# Refining a minibinder against a bacterial PDZ domain

The starting design was a helical minibinder of 72 residues, modelled against a PDZ domain-containing protein from Stieleria neptunia.

Target sequence: MSLRICSILCLIAVLVSRSDAVEPVTSKRPVLGVAGVLYEFSTNNDTGVLVTNVIPGFPATNLWEVKGKPDGQKFKLVPDQDVIVEIDKIAIKNFHQLREYLRSLTQTKPEVPIVIVPKVGGERKQYFTQLVVTP

Starting binder sequence: SEEEYLRSYILGLIEVIEIVSSEPFVMRRVREFMNELRNTDDVSELRKLHRRTKRFATKMKGRYAAALAASQ

Predicted complex (target, then binder):
Amino acid sequence: MSLRICSILCLIAVLVSRSDAVEPVTSKRPVLGVAGVLYEFSTNNDTGVLVTNVIPGFPATNLWEVKGKPDGQKFKLVPDQDVIVEIDKIAIKNFHQLREYLRSLTQTKPEVPIVIVPKVGGERKQYFTQLVVTP
Amino acid sequence: SEEEYLRSYILGLIEVIEIVSSEPFVMRRVREFMNELRNTDDVSELRKLHRRTKRFATKMKGRYAAALAASQ
Repeated sequence: MSLRICSILCLIAVLVSRSDAVEPVTSKRPVLGVAGVLYEFSTNNDTGVLVTNVIPGFPATNLWEVKGKPDGQKFKLVPDQDVIVEIDKIAIKNFHQLREYLRSLTQTKPEVPIVIVPKVGGERKQYFTQLVVTP
Repeated sequence: SEEEYLRSYILGLIEVIEIVSSEPFVMRRVREFMNELRNTDDVSELRKLHRRTKRFATKMKGRYAAALAASQ
């Protein structure tokens, strides 16, 4: 093992720290890691967000079903099948509303209910997610 | 309508870009895409914007996936 390699890594970290001293203060808002489109349910003219993208490494791949038990079985939103209809007990009618809710958050929310309706089969399901501020 | 669908899809692609990168040049491109989306009224122009936004989002997702794999 070379002390030279450790010294180089420390110098890089110091230089990055100095650069960050002049960067704007940022508070990353929690993100779910999804994008989607407007979806209209045929049965009642209600709408939601049909998921079109699920990004690995974000909460939408790591949902849980039982309140207070985030270490249980994990669930992932399925693109082109899962429709988001509610988050944090707020009805979500389109992607703009979902985006605005997420962008309004400034701190981690450890357990947020999210309600999904698969477009096939239609059964309403509630999951929980953690909305974490990412550095 | 096709317009509503395209606007929703383009906004979703912009969100993907924002999620996978915070680099200043990417954020400038995001602002440019948002401005174009707001100022585009024509469906044929929205189709073009959709393609350009999708191409950039695909590129940014690719960079993110490579970075994620390297960190594991």

All structures and binding outcomes described here were computed, and none was measured in an experiment.

The binder's first helix supplied most of the interface. Its Y5 and Y9 rested on target strand residue V37, while L11, E15 and E18 faced the target helix carrying F95, H96 and R99. Binder V16, I19 and V20 gathered around target I55, and K61, Y64 and L68 from the third helix met the target's N53 to P56 stretch.

Each trial was compared with the reference, the best design so far, which at first was this starting design.

## Trial 1: E15D/K61R

Binder E15 packed against target F95 and formed a salt bridge with R99, while binder K61 hydrogen-bonded to target N53. As far as binding goes, E15D/K61R was predicted to be detrimental, and the reference stayed. The variant had no reliable pose. Both charges were conserved, so altered reach or shape may have mattered at either site.

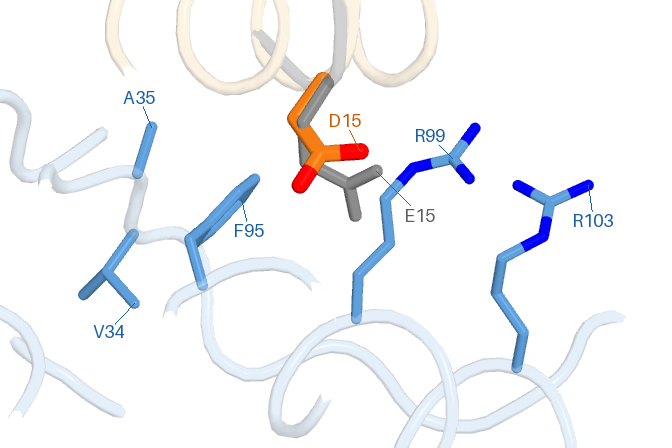
E15D near target F95 and R99, with the variant overlaid on the earlier pose (old side chain gray, new one orange, target residues blue). Dashes in these pictures mark polar contacts in a single prediction; some don't hold up in repeat predictions, and the text doesn't count them.

## Trial 2: Y5R/I19L

Binder Y5 lay on target V37, and binder I19 nestled against target G33, I55 and F58. With Y5R/I19L, the binder was predicted to hold the target far more loosely. It could not be placed with confidence. A charge beside valine and a change of branching in a nonpolar patch were both plausible costs.

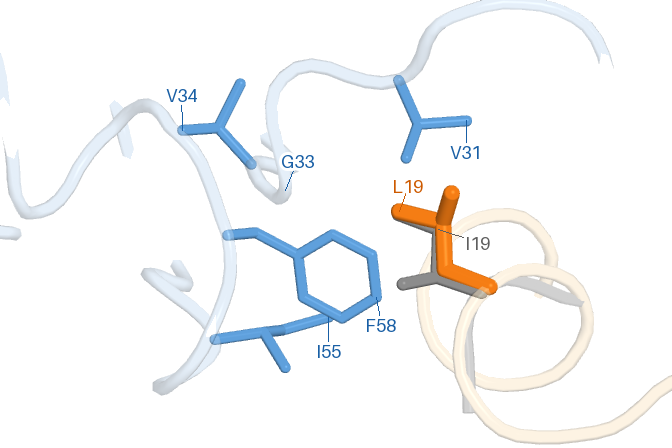
I19L near target G33, I55 and F58, with the variant overlaid on the earlier pose.

## Trial 3: Y5F/E15R

This pair removed the hydroxyl from binder Y5, over target V37, and reversed the charge of binder E15, the partner of target R99. For predicted binding, Y5F/E15R was very harmful. No dependable pose emerged. Repulsion between arginines was a possible cause, although Y5F may have contributed.

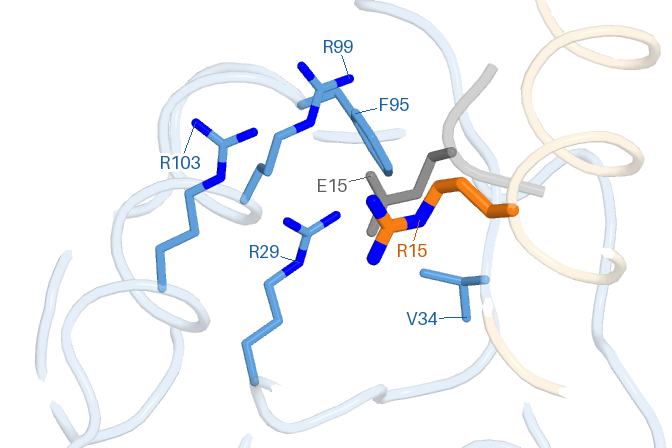
E15R with target R29, F95, R99 and R103.

## Trial 4: G12V/E15Y

Binder G12 only grazed target A35 and F95, and binder E15 also lay against F95. In the prediction, G12V/E15Y was strongly detrimental to binding. The variant's position was uncertain. Two larger side chains may have crowded the area where the helix approached the target.

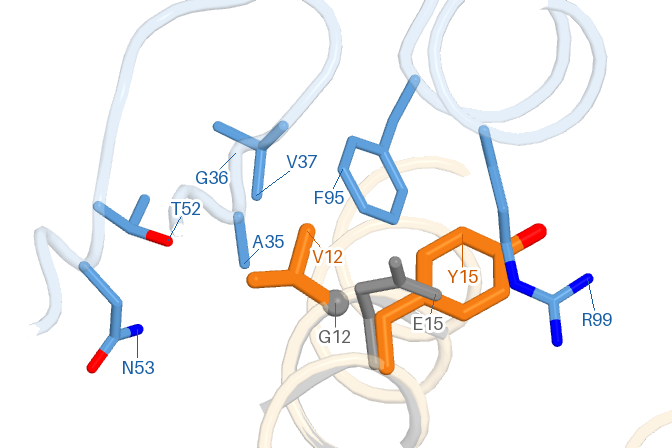
G12V/E15Y near target A35, F95 and R99, with the variant overlaid on the earlier pose.

## Trial 5: K61N

Here the only substitution was at binder K61, the hydrogen-bond partner of target N53. The K61N variant was expected to bind more loosely, and it lacked a trustworthy pose. Asparagine can form hydrogen bonds too, but it may not have reproduced the reach and geometry of lysine.

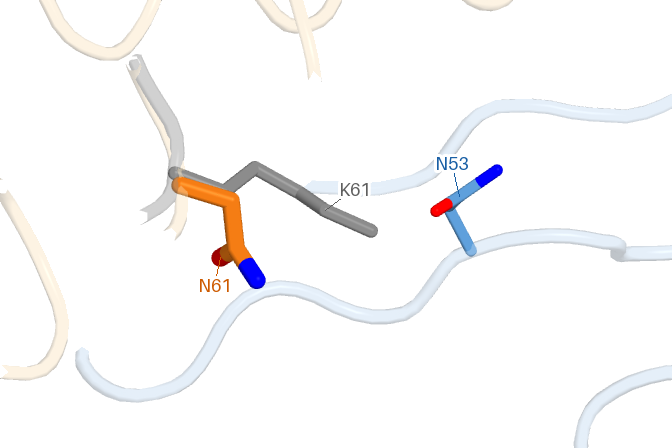
K61N near target N53, with the variant overlaid on the earlier pose.

## Trial 6: E15I/E18V

Binder E15 and E18 both formed salt bridges with target R99, and E18 also paired with target R103. For modelled binding, E15I/E18V was very harmful. No convincing pose was found. Removing both acids probably left this positively charged surface without polar partners.

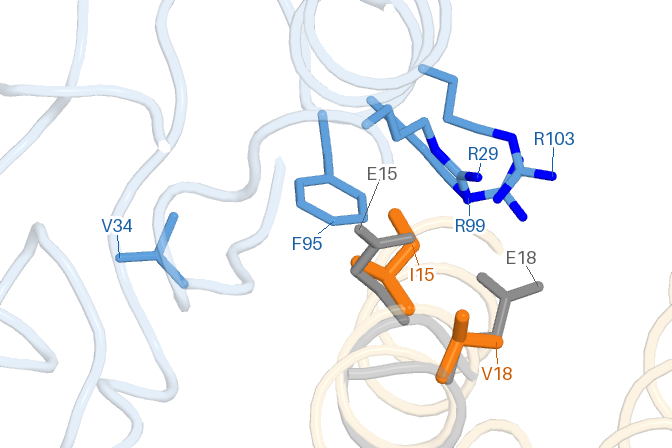
E15I/E18V near target F95, R99 and R103, with the variant overlaid on the earlier pose.

## Trial 7: Y64F

Binder Y64 packed on target I55 and P56 and hydrogen-bonded to the P56 backbone. As far as predicted binding goes, Y64F was detrimental. Its placement was unreliable, but because phenylalanine lacks only the hydroxyl, the result suggested that the hydrogen bond was useful.

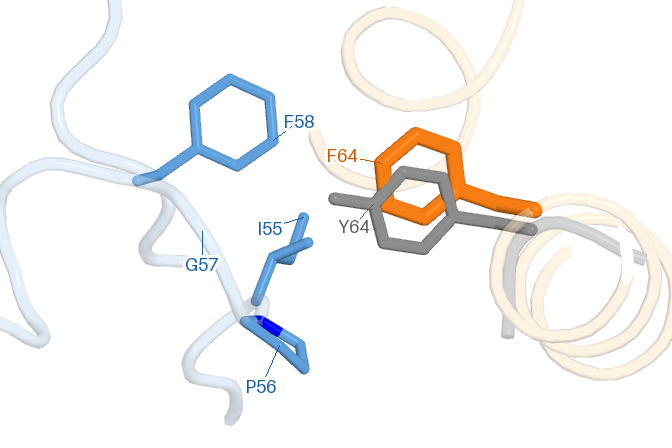
Y64F with target I55, P56 and F58.

## Trial 8: Y5W/L11H

Binder Y5 covered target V37, while binder L11 sat against target F95, H96 and R99. With Y5W/L11H, computed binding was far looser. The pose remained unresolved. The bulk of tryptophan, the polarity of histidine beside a phenyl ring, or both could have been responsible.

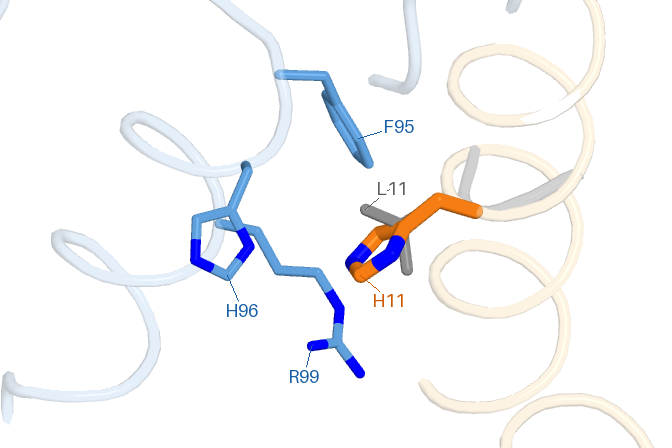
L11H near target F95, H96 and R99, with the variant overlaid on the earlier pose.

## Trial 9: E15S

This trial changed binder E15 alone, where it met target F95 and R99. For binding, E15S was predicted to be very harmful. The variant had no credible pose. Serine offers little packing surface and no charge, so it probably could not replace what glutamate supplied in this reference.

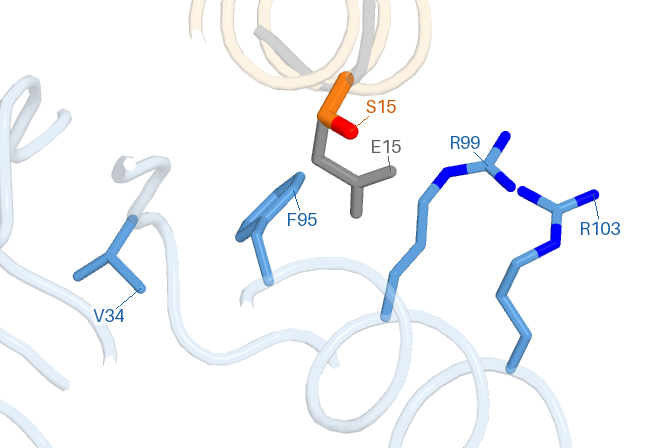
E15S near target F95 and R99, with the variant overlaid on the earlier pose.

## Trial 10: Y64I

Binder Y64 presented its ring to target I55 and P56 and its hydroxyl to the P56 backbone. In the model, Y64I was strongly detrimental to binding, and no firm placement emerged. The setback was larger than with Y64F, suggesting that the ring contributed as well as the hydroxyl.

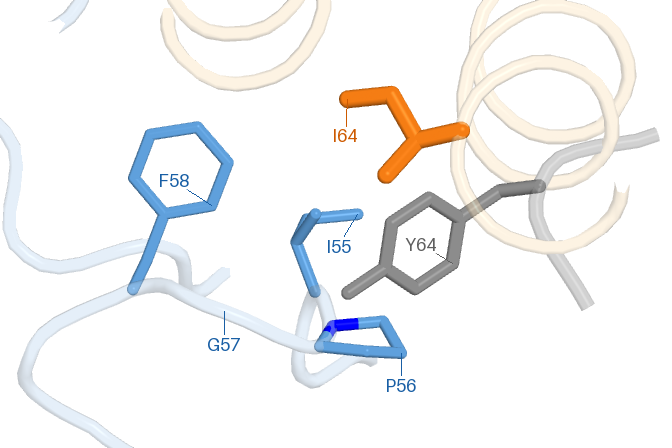
Y64I with target I55, P56 and F58.

## Trial 11: V20T

Binder V20 made nonpolar contact with target I55. The V20T variant was predicted to bind more loosely. T20 only brushed I55, and binder Y64 lost its hydrogen bond to the target P56 backbone. Threonine resembles valine in shape, so its polar hydroxyl was the likely mismatch.

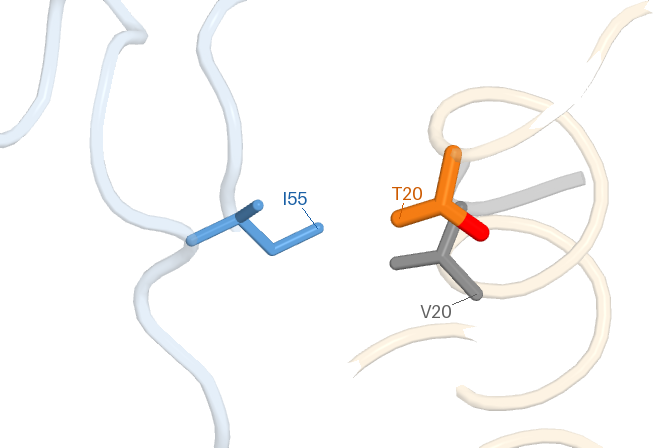
V20T beside target I55.

## Trial 12: S8D

Binder S8, in the first helix, made only glancing contact with target G36, V37 and L38. For predicted binding, S8D was highly beneficial, and the variant became the reference.

D8 hydrogen-bonded to the backbone of target L38, F95 and H96, and packed against L38, N94 and F95. Backbone NH groups at the start of a helix lack their usual partners, and a carboxylate suits them well. Aspartate probably capped the target helix in this way while also gripping the neighbouring strand.

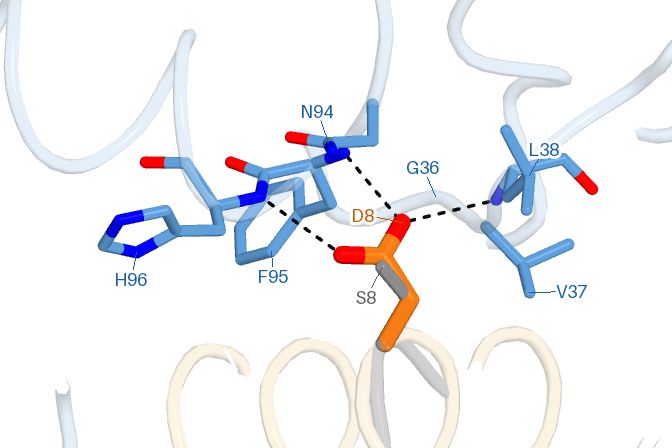
S8D among target L38, N94, F95 and H96, with the old binder overlaid on the new pose.

## Trial 13: E15T/A67R

Binder E15 had its contacts with target F95 and R99, whereas binder A67, in the third helix, had no stable target contact. As far as computed binding goes, E15T/A67R was beneficial. It became the reference, carrying S8D along.

T15 kept the packing on F95 and replaced the salt bridge with a hydrogen bond to R99, while R67 made no lasting contact. Threonine's methyl and hydroxyl plausibly suited this mixed surface, and D8 may have made the position more forgiving. Neither substitution was tested alone, so the gain could not be assigned.

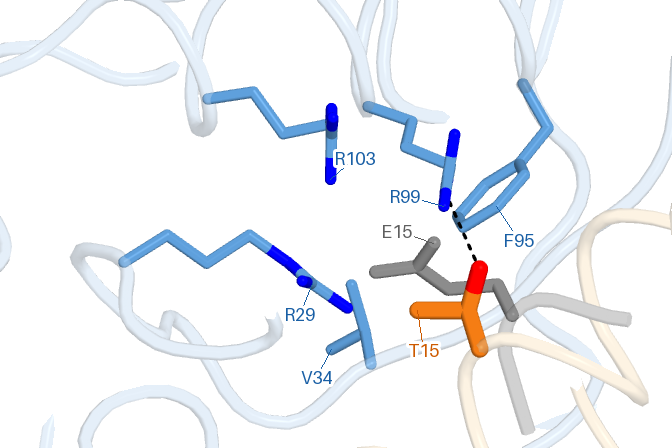
E15T with target F95, R99 and R103.

## Trial 14: A57S

Binder A57 lay in the third helix without a persistent target contact. The A57S variant was predicted to bind about as well as the reference and was not kept. S57 also stayed clear of the target, which probably explained the lack of effect.

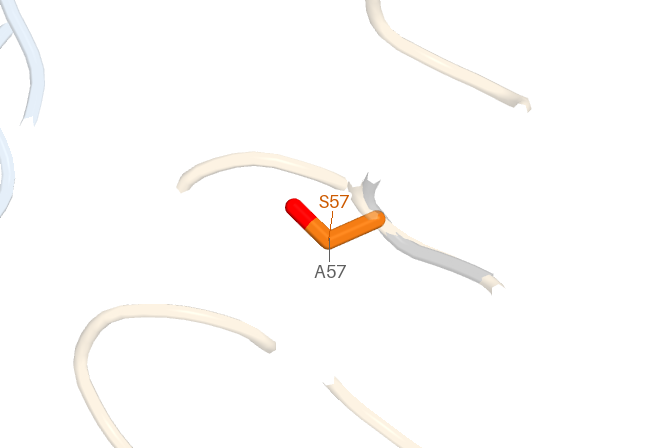
A57S, with the old binder overlaid on the new pose and no target residue near enough to draw.

## Trial 15: S44R/S71A

Neither binder S44 nor S71, both in the third helix, engaged the target consistently. For predicted binding, S44R/S71A was inconsequential, and the reference stayed. The new side chains did not engage it either, so even the added charge apparently had little to act on.

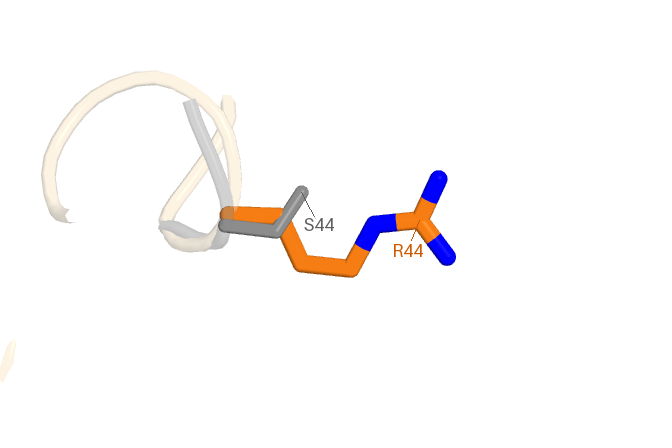
S44R, with no target residue near enough to draw.

## Trial 16: Y5M

Binder Y5 still rested on target V37. As far as binding goes, Y5M was predicted to be detrimental. M5 only skimmed target V37 and L38, although binder D8 gained contact with V37. Flexible methionine seemed to cover this strand less effectively than tyrosine.

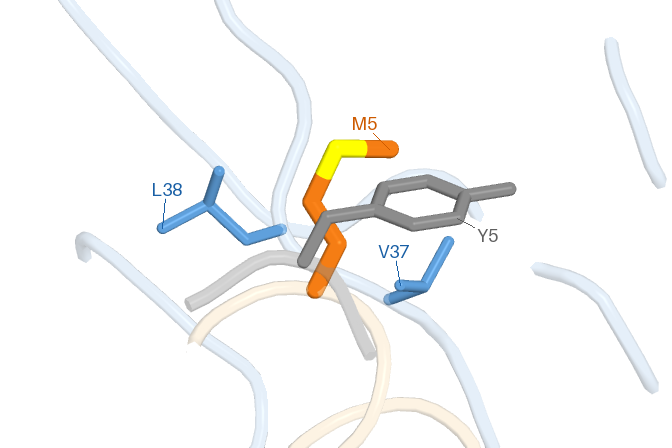
Y5M beside target V37 and L38.

## Trial 17: K61F/S71A

Binder K61 hydrogen-bonded to target N53, while binder S71 had no regular partner on the target. With K61F/S71A, the binder was expected to hold on far more loosely.

F61 packed on target I55 and P56 in place of the N53 bond, and binder I19 lost contact with target G33. A71 remained uninvolved and had also appeared in a neutral pair, making K61F the likelier cause. The new packing apparently did not repay the lost interactions.

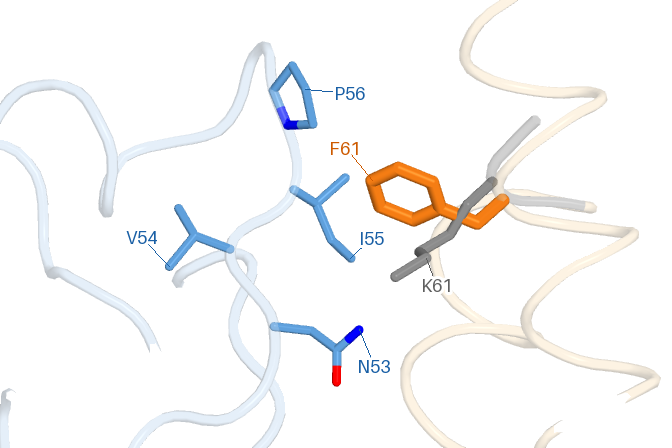
K61F with target N53, I55 and P56.

## Trial 18: I19V/V20I

In the reference, binder I19 touched target V31, G33, I55 and F58, and binder V20 touched I55. For modelled binding, I19V/V20I was very harmful.

V19 kept I55 and F58 but lost V31 and G33, while I20 stayed on I55. New contacts from binder D8 to target V37 and from binder V16 to target I55 did not compensate. The shorter V19 probably underfilled its site, though a cost from I20 could not be excluded.

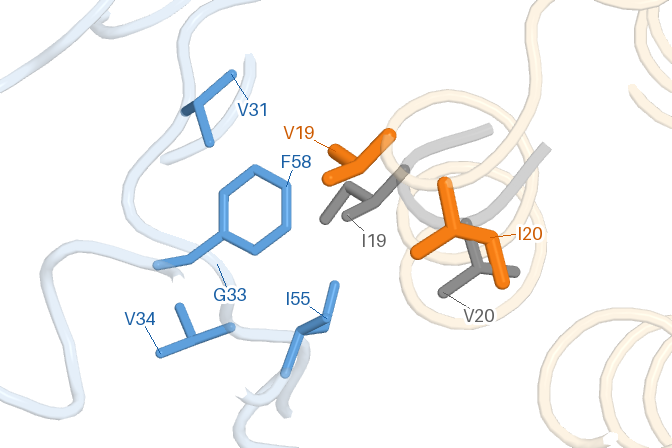
I19V/V20I with target V31, G33, I55 and F58.

## The final design

The best design came from trial 13 and carried S8D/E15T/A67R. It was predicted to bind far better than the starting design, with a confidently modelled interface.

Final binder sequence: SEEEYLRDYILGLITVIEIVSSEPFVMRRVREFMNELRNTDDVSELRKLHRRTKRFATKMKGRYAARLAASQ

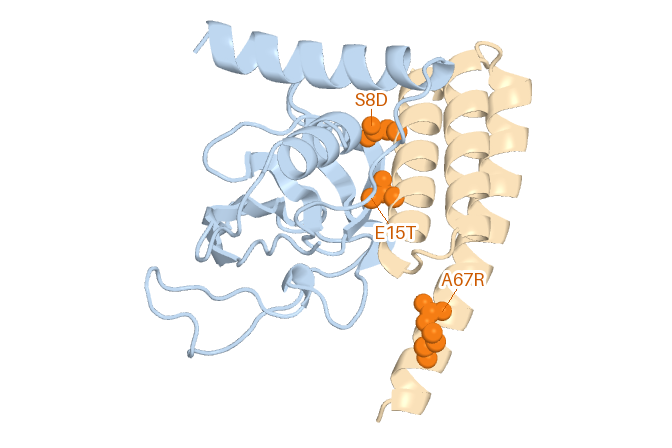
The whole final complex, with the target pale blue, the binder pale orange and the side chains changed by S8D/E15T/A67R as orange spheres.

## What this target wants from a binder

Above all, the predictions favor aspartate at binder position 8, where it can accept hydrogen bonds from the backbone of target L38, F95 and H96. Along the adjoining target helix, they favor keeping binder L11 against F95 and polar partners for R99. Glutamate at 18 supplied a salt bridge, while threonine at 15 offered both packing and a hydrogen bond, though it was tested only alongside D8 and R67.

Around target I55 and P56, the predictions favor closely fitted nonpolar side chains, with binder I19 reaching toward target V31, G33 and F58, and binder V20 covering I55. Binder Y64 appeared to need both ring and hydroxyl, lysine was preferred at 61 for target N53, and tyrosine at 5 for target V37. Binder Y9, V16 and L68 also made contacts but were never varied.

The changes to avoid, on these predictions, are stripping both acids opposite target R99, adding polarity at binder position 20, and replacing binder K61 or Y64. Variants with large side chains at binder positions 12 or 15, or a reshaped position 19, also fared poorly, but only combined substitutions were tried. The substitutions at binder positions 44, 57 and 71, outside the interface, offered no predicted gain.